# Fitting a nanobody to a dinitrogenase cofactor biosynthesis domain

A surface that mixes hydrophobic side chains with amides and exposed backbone poses a chemical problem: a binder must cover the greasy parts without stranding polar groups away from water. The site here, on a dinitrogenase iron-molybdenum cofactor biosynthesis domain-containing protein from Pseudomonadota, spreads that mixture over strands, loops and the end of a helix. All structures and binding effects below are computed, and only experiments could confirm them.

Target sequence: MKIAVASQNRKEITGHTGMCRKFWIYSIENDAIARKDMLSLTKDQSFHETSPLEPSPLDDVQVLIAGGMGTGLARRLQQKNIQALITKEMGPDQAVEDFLSGKLKTEALEPHEHGNEHHHRD

Starting nanobody (VHH): EVKLVESGGGLVQPGGSLRLSCAASGFNFSGYVAGWYRQTPGKQRDLVADIAPGGRTNYGDSVKGRFTISRDNTKNTVYLQMNSLKPEDTAVYYCAAREVGSDEYSYWGQGTQVTVSS

Predicted complex (target, then binder):
């Protein structure tokens, strides 16, 4: 399992995921963090600059943790089977450990059920 | 389509064992808290066991030491090994999944009947 954490300054979790280009990628093996790598996106690869259907270097992760994101981005991630979690935790390592133990506190950004509702993403 | 499909239920004598399985499809199961709940007629669903993405487990008091929850994220499956079964374990057993940090379960299975009778 791979977990991405938005961290533009490489120290703290970033609150604006759409413009974020720096992500810690945690590789989980045997229920623990085995590796921590920095993924750096180009500006053109940020969520802000890409359409929902374009391939992303982040498509390989199962979970993305951030300090905030818009509902449109959360839906994009859900459509790619990436679980989007919003937290007030500031530490990337702590957030991943809390996630793995089931203790991570998240902001109540409930996924909107999308029966016949259209999203304008031309 | 998201589905949770339980299997392994049935009739068993007191002291016997059963293993329940729950296969998940249509979502990234590995990032979810997975659990087993049980319900008898006219009562609310009770937690039997749950397991976090990192493998940490919780058990209901009445099943501690007798039941073991486990998960295989490569197969998108959660298991419940039930040993030393008692008549009071008779219920419909439901598989469920929720996001970490959520107090609401996103997905529920249809349930599988477990009957412990002499």
């Amino acid at each position: 399992m791979k977990i991405a954490v938005a961290s533009q300054n490489r120290k703290e979790i970033t609150g604006h995921t759409g413009m974020c280009r720096k992500f810690w990628i945690y590789s989980i093996e045997n229920d623990a963090i085995a590796r921590k790598d920095m993924l750096s996106l180009t500006k053109d690869q940020s969520f802000h600059e890409t359409s929902p259907l374009e391939p992303s270097p982040l498509d390989d992760v199962q979970v993305l943790i951030a300090g905030g994101m818009g509902t449109g981005l959360a839906r994009r991630l859900q459509q790619k089977n990436i679980q989007a979690l919003i937290t007030k935790e500031m530490g990337p390592d702590q957030a991943v450990e809390d996630f793995l133990s089931g203790k991570l506190k998240t902001e109540a950004l409930e996924p909107h059920e999308h029966g016949n509702e259209h999203h304008h993403r031309d | 389509e998201v589905k949770l499909v339980e299997s392994g239920g049935g009739l068993v004598q007191p002291g016997g064992s059963l293993r329940l399985s729950c296969a998940a499809s249509g979502f990234n199961f590995s990032g979810y808290v997975a659990g087993w709940y049980r319900q008898t007629p006219g009562k609310q669903r009770d937690l039997v066991a749950d397991i976090a993405p990192g493998g940490r487990t919780n058990y209901g008091d009445s099943v501690k030491g007798r039941f073991t929850i486990s998960r295989d994220n490569t197969k998108n499956t959660v298991y419940l090994q039930m040993n030393s079964l008692k008549p009071e374990d008779t219920a419909v057993y439901y598989c469920a999944a929720r996001e970490v940090g959520s107090d609401e379960y996103s997905y529920w299975g249809q349930g599988t009947q477990v009957t412990v009778s002499s």

Numbering is sequential along each chain, without an antibody scheme. Initially, the binder's CDR1 meets target Gln62 and Asn81, CDR2 lies along target Phe99, Leu100 and Ser101 in the helix, and CDR3 reaches target Gln83, Phe99, Gly102 and Leu104. Each variant is compared with the parent sequence, the best design so far.

## 1. Gly31Gln

When Gly31Gln is applied, predicted contact with the target weakens sharply. Gly31 in CDR1 only grazes target Met1, Gln83 and Phe99, and the variant cannot be placed reliably. A long polar side chain may suit this partly hydrophobic spot poorly. The edit is dropped.

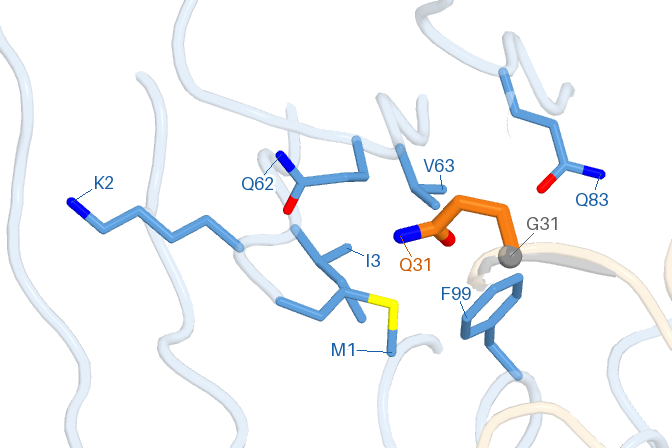
Gly31Gln laid onto the parent's pose near target Met1, Val63, Gln83 and Phe99, with the old side chain gray, the new one orange and target residues blue. In every panel, a dashed line is a polar contact in that particular model; the discussion ignores those that don't recur across predictions.

## 2. Arg56Val and Asp103Glu

As a result of Arg56Val and Asp103Glu, predicted affinity is gained. In CDR2, Arg56 rests against target Ser101 and Lys103, while valine keeps only Ser101, perhaps relieving repulsion between positive charges. Binder residue 103 makes no lasting contact in either form, and binder Gly31 gains a backbone hydrogen bond to target Gln83. The edits' effects cannot be separated, and both carry forward.

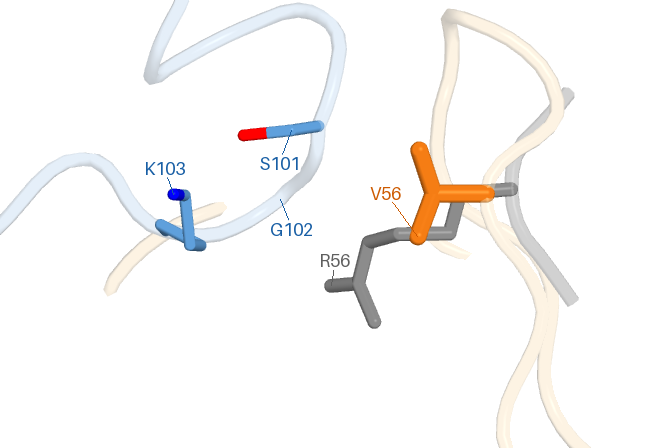
Arg56Val beside target Ser101, Gly102 and Lys103.

## 3. Asn28Ile, Ser102Ala and Ser106Gly

After Asn28Ile, Ser102Ala and Ser106Gly, the binder is expected to roughly match the parent sequence in affinity. Ile28 in CDR1 still touches target Gln62 but lacks asparagine's hydrogen bond to its backbone. In CDR3, residue 102 still skims target Thr106, and residue 106 stays unengaged. Binder Gly101 also loses its backbone hydrogen bond to target Thr106. The contacts do not show what offsets these losses, and the parent stands.

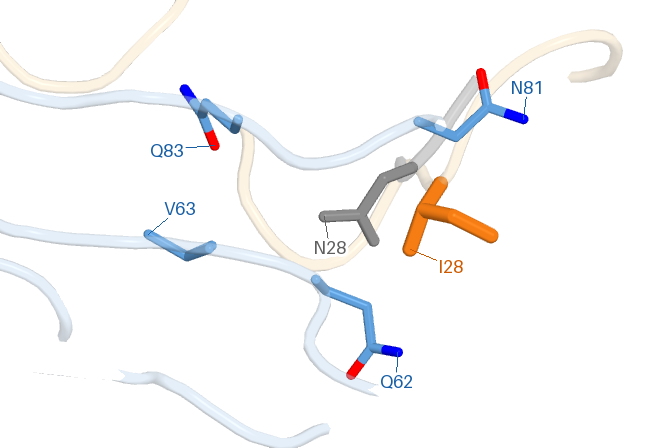
Asn28Ile beside target Gln62 and Asn81.

## 4. Asn28Leu

With Asn28Leu in place, modelled binding is about the same as for the parent sequence. Leucine likewise stays against target Gln62 without the hydrogen bond, while binder Tyr32 and Glu99 pick up contacts with target Gln83 and Leu85, respectively. That bond appears dispensable, but the edit is not kept.

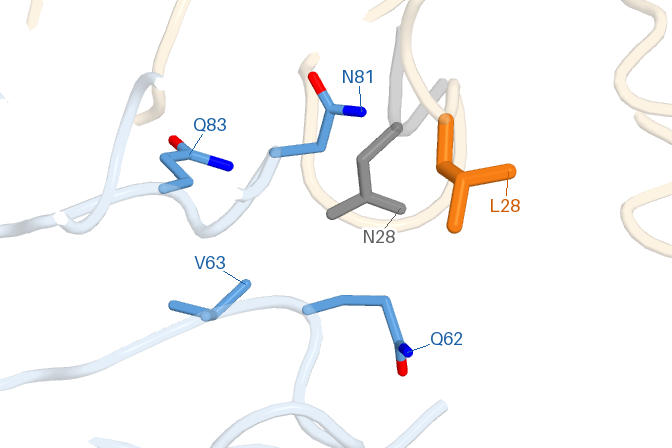
Asn28Leu near target Gln62, Asn81 and Gln83.

## 5. Asn28Ile, Gly31Ile and Ser106Gly

The computed interaction between the target and the Asn28Ile, Gly31Ile and Ser106Gly variant benefits. Binder residue 31 trades its backbone hydrogen bond to target Gln83 for packing against target Met1, Val63, Gln83 and Phe99. Binder Ile28 touches target Gln62 and Asn81 without asparagine's hydrogen bond, Gly106 remains unengaged, and Gly101 loses its bond to target Thr106.

Asn28Ile and Ser106Gly also appear in the neutral variant 3, so hydrophobic burial by Ile31 is the likeliest explanation, though it is not tested alone. All three edits carry forward.

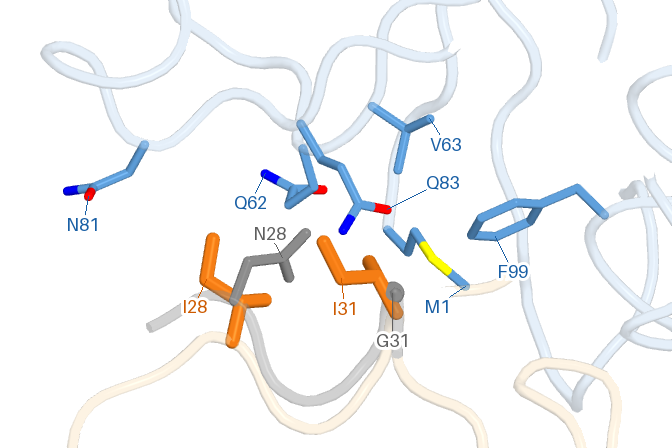
Gly31Ile and Asn28Ile among target Met1, Gln62, Val63, Asn81, Gln83 and Phe99.

## 6. Ile31Leu, Val33Thr and Glu99Asp

When Ile31Leu, Val33Thr and Glu99Asp are applied, binding is predicted to weaken greatly. In the parent, Ile31 covers the patch around target Val63, Val33 brushes target Gly102, and Glu99 hydrogen-bonds to target Gln83. No dependable pose emerges for the variant, so altered branching, added polarity and a shorter acid all remain possible causes. The parent stands.

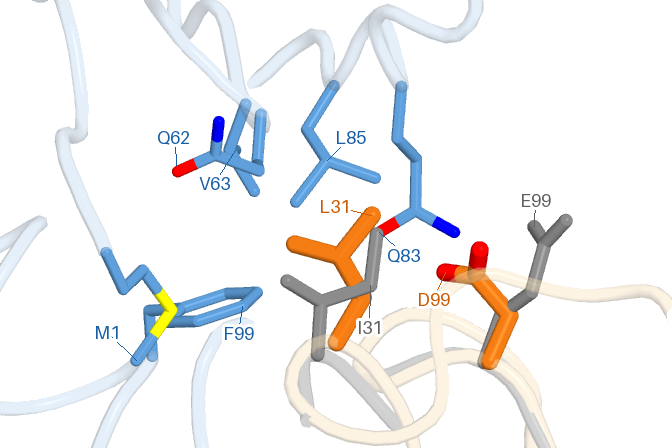
Ile31Leu and Glu99Asp laid onto the parent's pose near target Val63, Gln83, Leu85 and Phe99.

## 7. Tyr32His, Gly54Ile and Arg98Ser

As a result of Tyr32His, Gly54Ile and Arg98Ser, much of the predicted affinity is lost. The parent's Tyr32 and Arg98 lightly touch target Gln83 and Gly102, respectively, while its Gly54 forms a backbone-to-backbone hydrogen bond with target Leu100. Isoleucine might crowd that close approach, but the variant's placement is uncertain and no single edit can be blamed. None is kept.

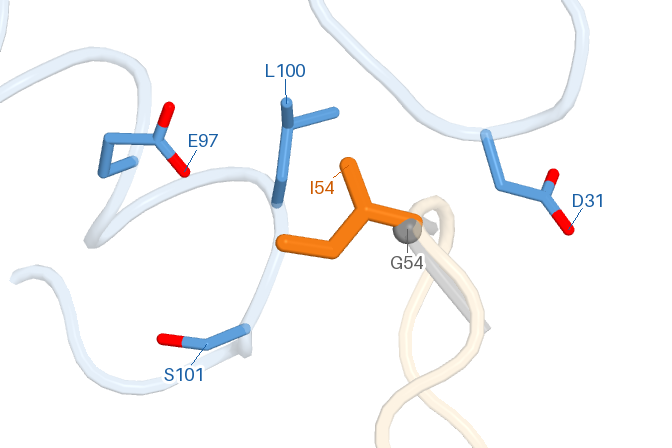
Gly54Ile laid onto the parent's pose near target Asp31, Leu100 and Ser101.

## 8. Ile31Leu

After Ile31Leu alone, the binder shows a large loss in computed affinity. Leucine retains target Val63, Gln83 and Phe99 but exchanges Met1 for Gln62, which binder Ile28 no longer touches. Since the two side chains are isomers, shape probably matters here beyond hydrophobicity. This edit could also suffice to explain variant 6. Ile31 stays.

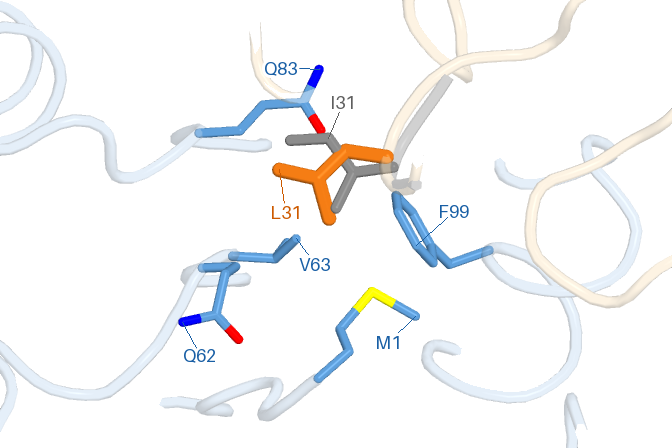
Ile31Leu among target Met1, Gln62, Val63, Gln83 and Phe99.

## 9. Ile28Met, Arg98Glu and Val100Leu

With Ile28Met, Arg98Glu and Val100Leu in place, predicted binding is far weaker than for the parent sequence. The parent's Ile28 meets target Gln62 and Asn81, its Arg98 skims target Gly102, and its Val100 nestles against target Phe99, Gly102 and Leu104. The variant has no trustworthy pose, leaving the charge reversal and the two packing changes unresolved. All are dropped.

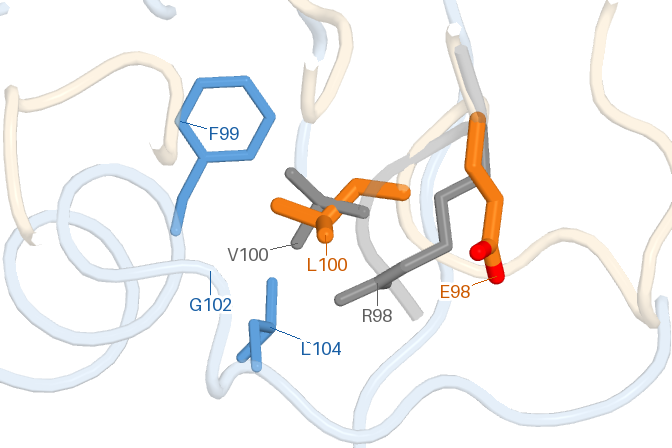
Val100Leu and Arg98Glu laid onto the parent's pose near target Phe99, Gly102 and Leu104.

## 10. Gly55Lys

The modelled interaction between the target and the Gly55Lys variant benefits. Gly55 in CDR2 hardly reaches target Asp31 and Leu100, whereas lysine lies against that aspartate and forms a salt bridge. Binder Gly101 also regains its backbone hydrogen bond to target Thr106. Charge pairing with the target loop plausibly drives the gain, and Lys55 carries forward.

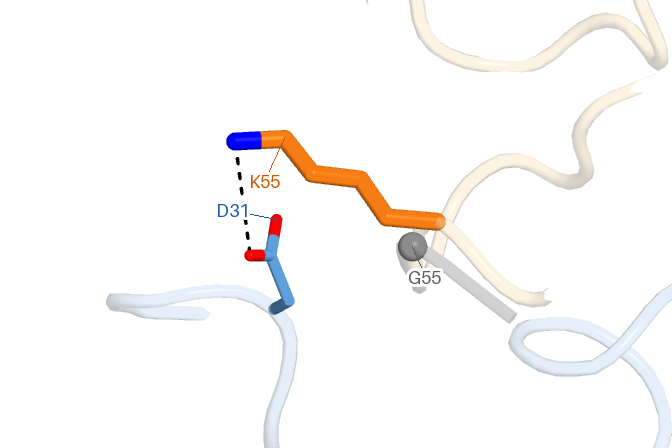
Gly55Lys beside target Asp31.

## 11. Tyr32Arg, Val33Leu and Gly54Ser

When Tyr32Arg, Val33Leu and Gly54Ser are applied, contact with the target is expected to weaken severely. Binder residues 32 and 33 remain marginal contacts. Ser54 keeps the backbone bond to target Leu100 and adds packing and another hydrogen bond there. However, binder Pro53 loses target Phe99 and binder Val100 loses target Leu104, suggesting that the local gain cannot repay lost hydrophobic packing. The parent stands.

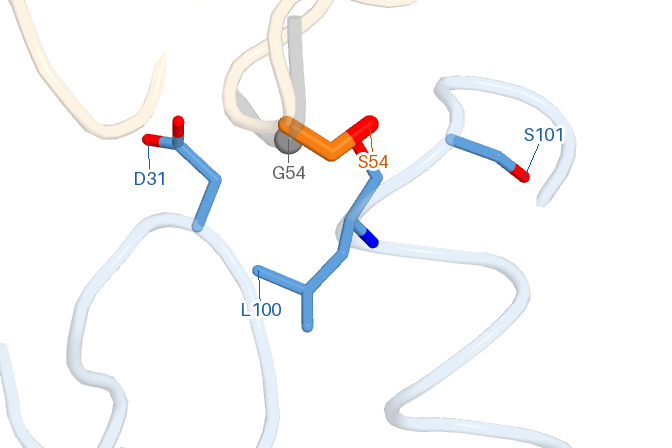
Gly54Ser beside target Asp31, Leu100 and Ser101.

## 12. Gly54Leu and Val56Leu

As a result of Gly54Leu and Val56Leu, computed affinity falls steeply. Binder Leu54 preserves the backbone bond and adds packing against target Asp31 and Leu100, while binder residue 56 still meets target Ser101. These contacts do not explain the loss. One possibility is that CDR2 needs a backbone shape that glycine adopts most easily. Neither edit is kept.

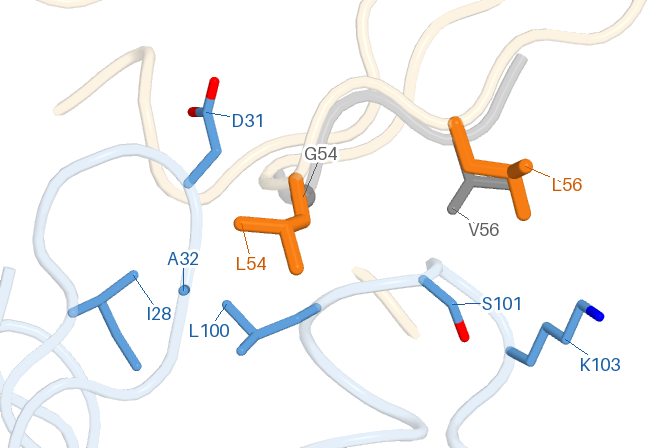
Gly54Leu and Val56Leu near target Asp31, Leu100, Ser101 and Lys103.

## 13. Val100Met and Ser102Gln

After Val100Met and Ser102Gln, the binder shows a large predicted loss in affinity. Methionine keeps valine's partners and reaches target Leu85, while glutamine gives up serine's faint contact with target Thr106. Elsewhere, binder Ile28, Ile31 and Glu99 lose packing against target Gln62, Met1 and Gln83, respectively. Extra bulk in CDR3 may shift the whole binder. Both edits are dropped.

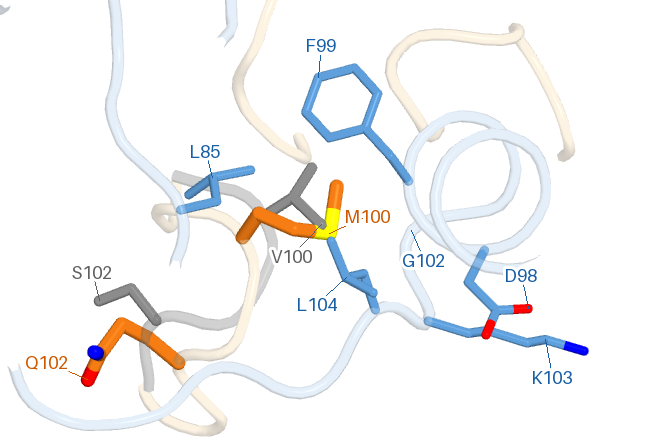
Val100Met and Ser102Gln near target Leu85, Phe99, Gly102 and Leu104.

## 14. Val100Leu

With Val100Leu alone in place, modelled binding is far weaker than for the parent sequence. Valine's seat against target Phe99, Gly102 and Leu104 gives way to an uncertain pose. Together with variants 9 and 13, this suggests little room for a longer side chain where the helix ends. Val100 stays.

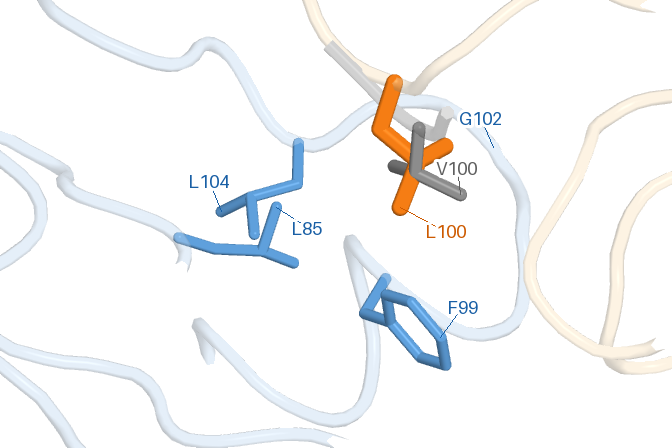
Val100Leu near target Leu85, Phe99, Gly102 and Leu104.

## 15. Tyr32Phe

The predicted interaction between the target and the Tyr32Phe variant is essentially unaffected. Either ring at this CDR1 position only brushes target Gln83, so the hydroxyl seems to contribute little. The parent keeps tyrosine.

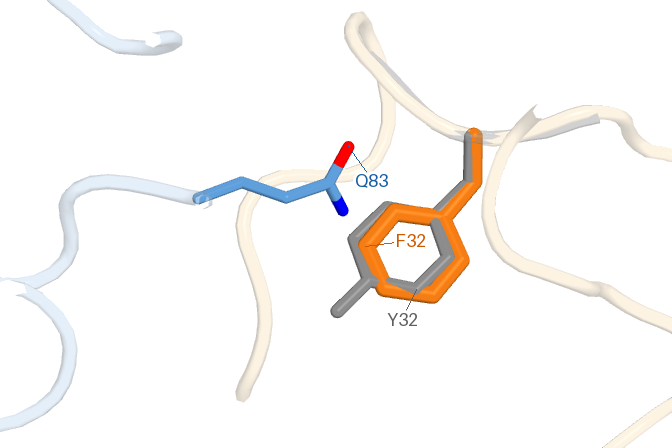
Tyr32Phe beside target Gln83.

## 16. Tyr32Asn

When Tyr32Asn is applied, binding is expected to weaken. Asparagine turns a glancing contact with target Gln83 into a hydrogen bond, and binder Pro53 gains target Leu100, but binder Ile28 loses target Gln62. Since phenylalanine is tolerated, an aromatic ring may help shape CDR1. The edit is dropped.

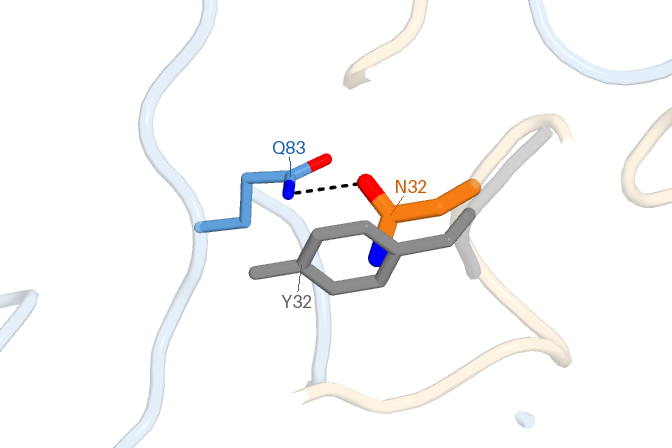
Tyr32Asn beside target Gln83.

## The final design and what the target wants

Variant 10 is the best overall, with predicted binding far better than the starting nanobody's and a confidently modelled interface. It carries Asn28Ile, Gly31Ile, Gly55Lys, Arg56Val, Asp103Glu and Ser106Gly.

Final sequence: EVKLVESGGGLVQPGGSLRLSCAASGFIFSIYVAGWYRQTPGKQRDLVADIAPGKVTNYGDSVKGRFTISRDNTKNTVYLQMNSLKPEDTAVYYCAAREVGSEEYGYWGQGTQVTVSS

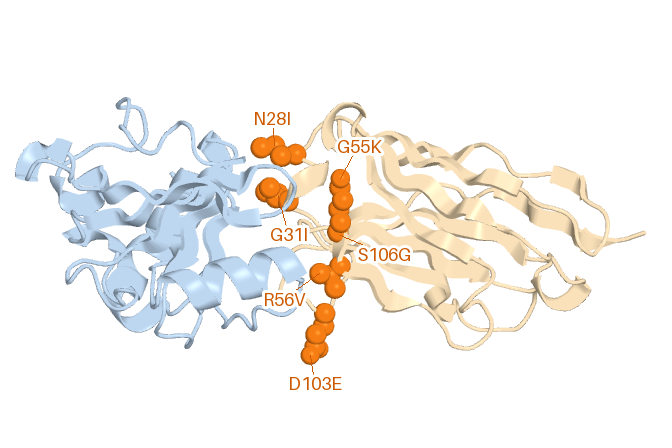
The whole final complex, with the target pale blue, the binder pale orange and side chains that differ from the start as orange spheres.

The predictions favor beta-branched hydrophobic side chains at two binder positions: isoleucine at 31, against target Met1, Val63 and Gln83, and valine at 100, against target Phe99, Gly102 and Leu104. In CDR2, they favor Pro53 against target Phe99, Gly54 bonded to the backbone of target Leu100, and a positive Lys55 paired with target Asp31. Binder Ala52 and Val56 add support at target Ser101, as do binder Glu99 at target Gln83 and binder Gly101 at target Thr106. Binder position 28 accepts asparagine, isoleucine or leucine, while 32 does best with tyrosine or phenylalanine.

The predictions disfavor leucine or glutamine at binder position 31 and longer side chains at 100. Replacing Gly54 also looks risky, although it is only tried alongside other edits. At this site, an added hydrogen bond or contact appears to be a poor trade if established packing is lost elsewhere.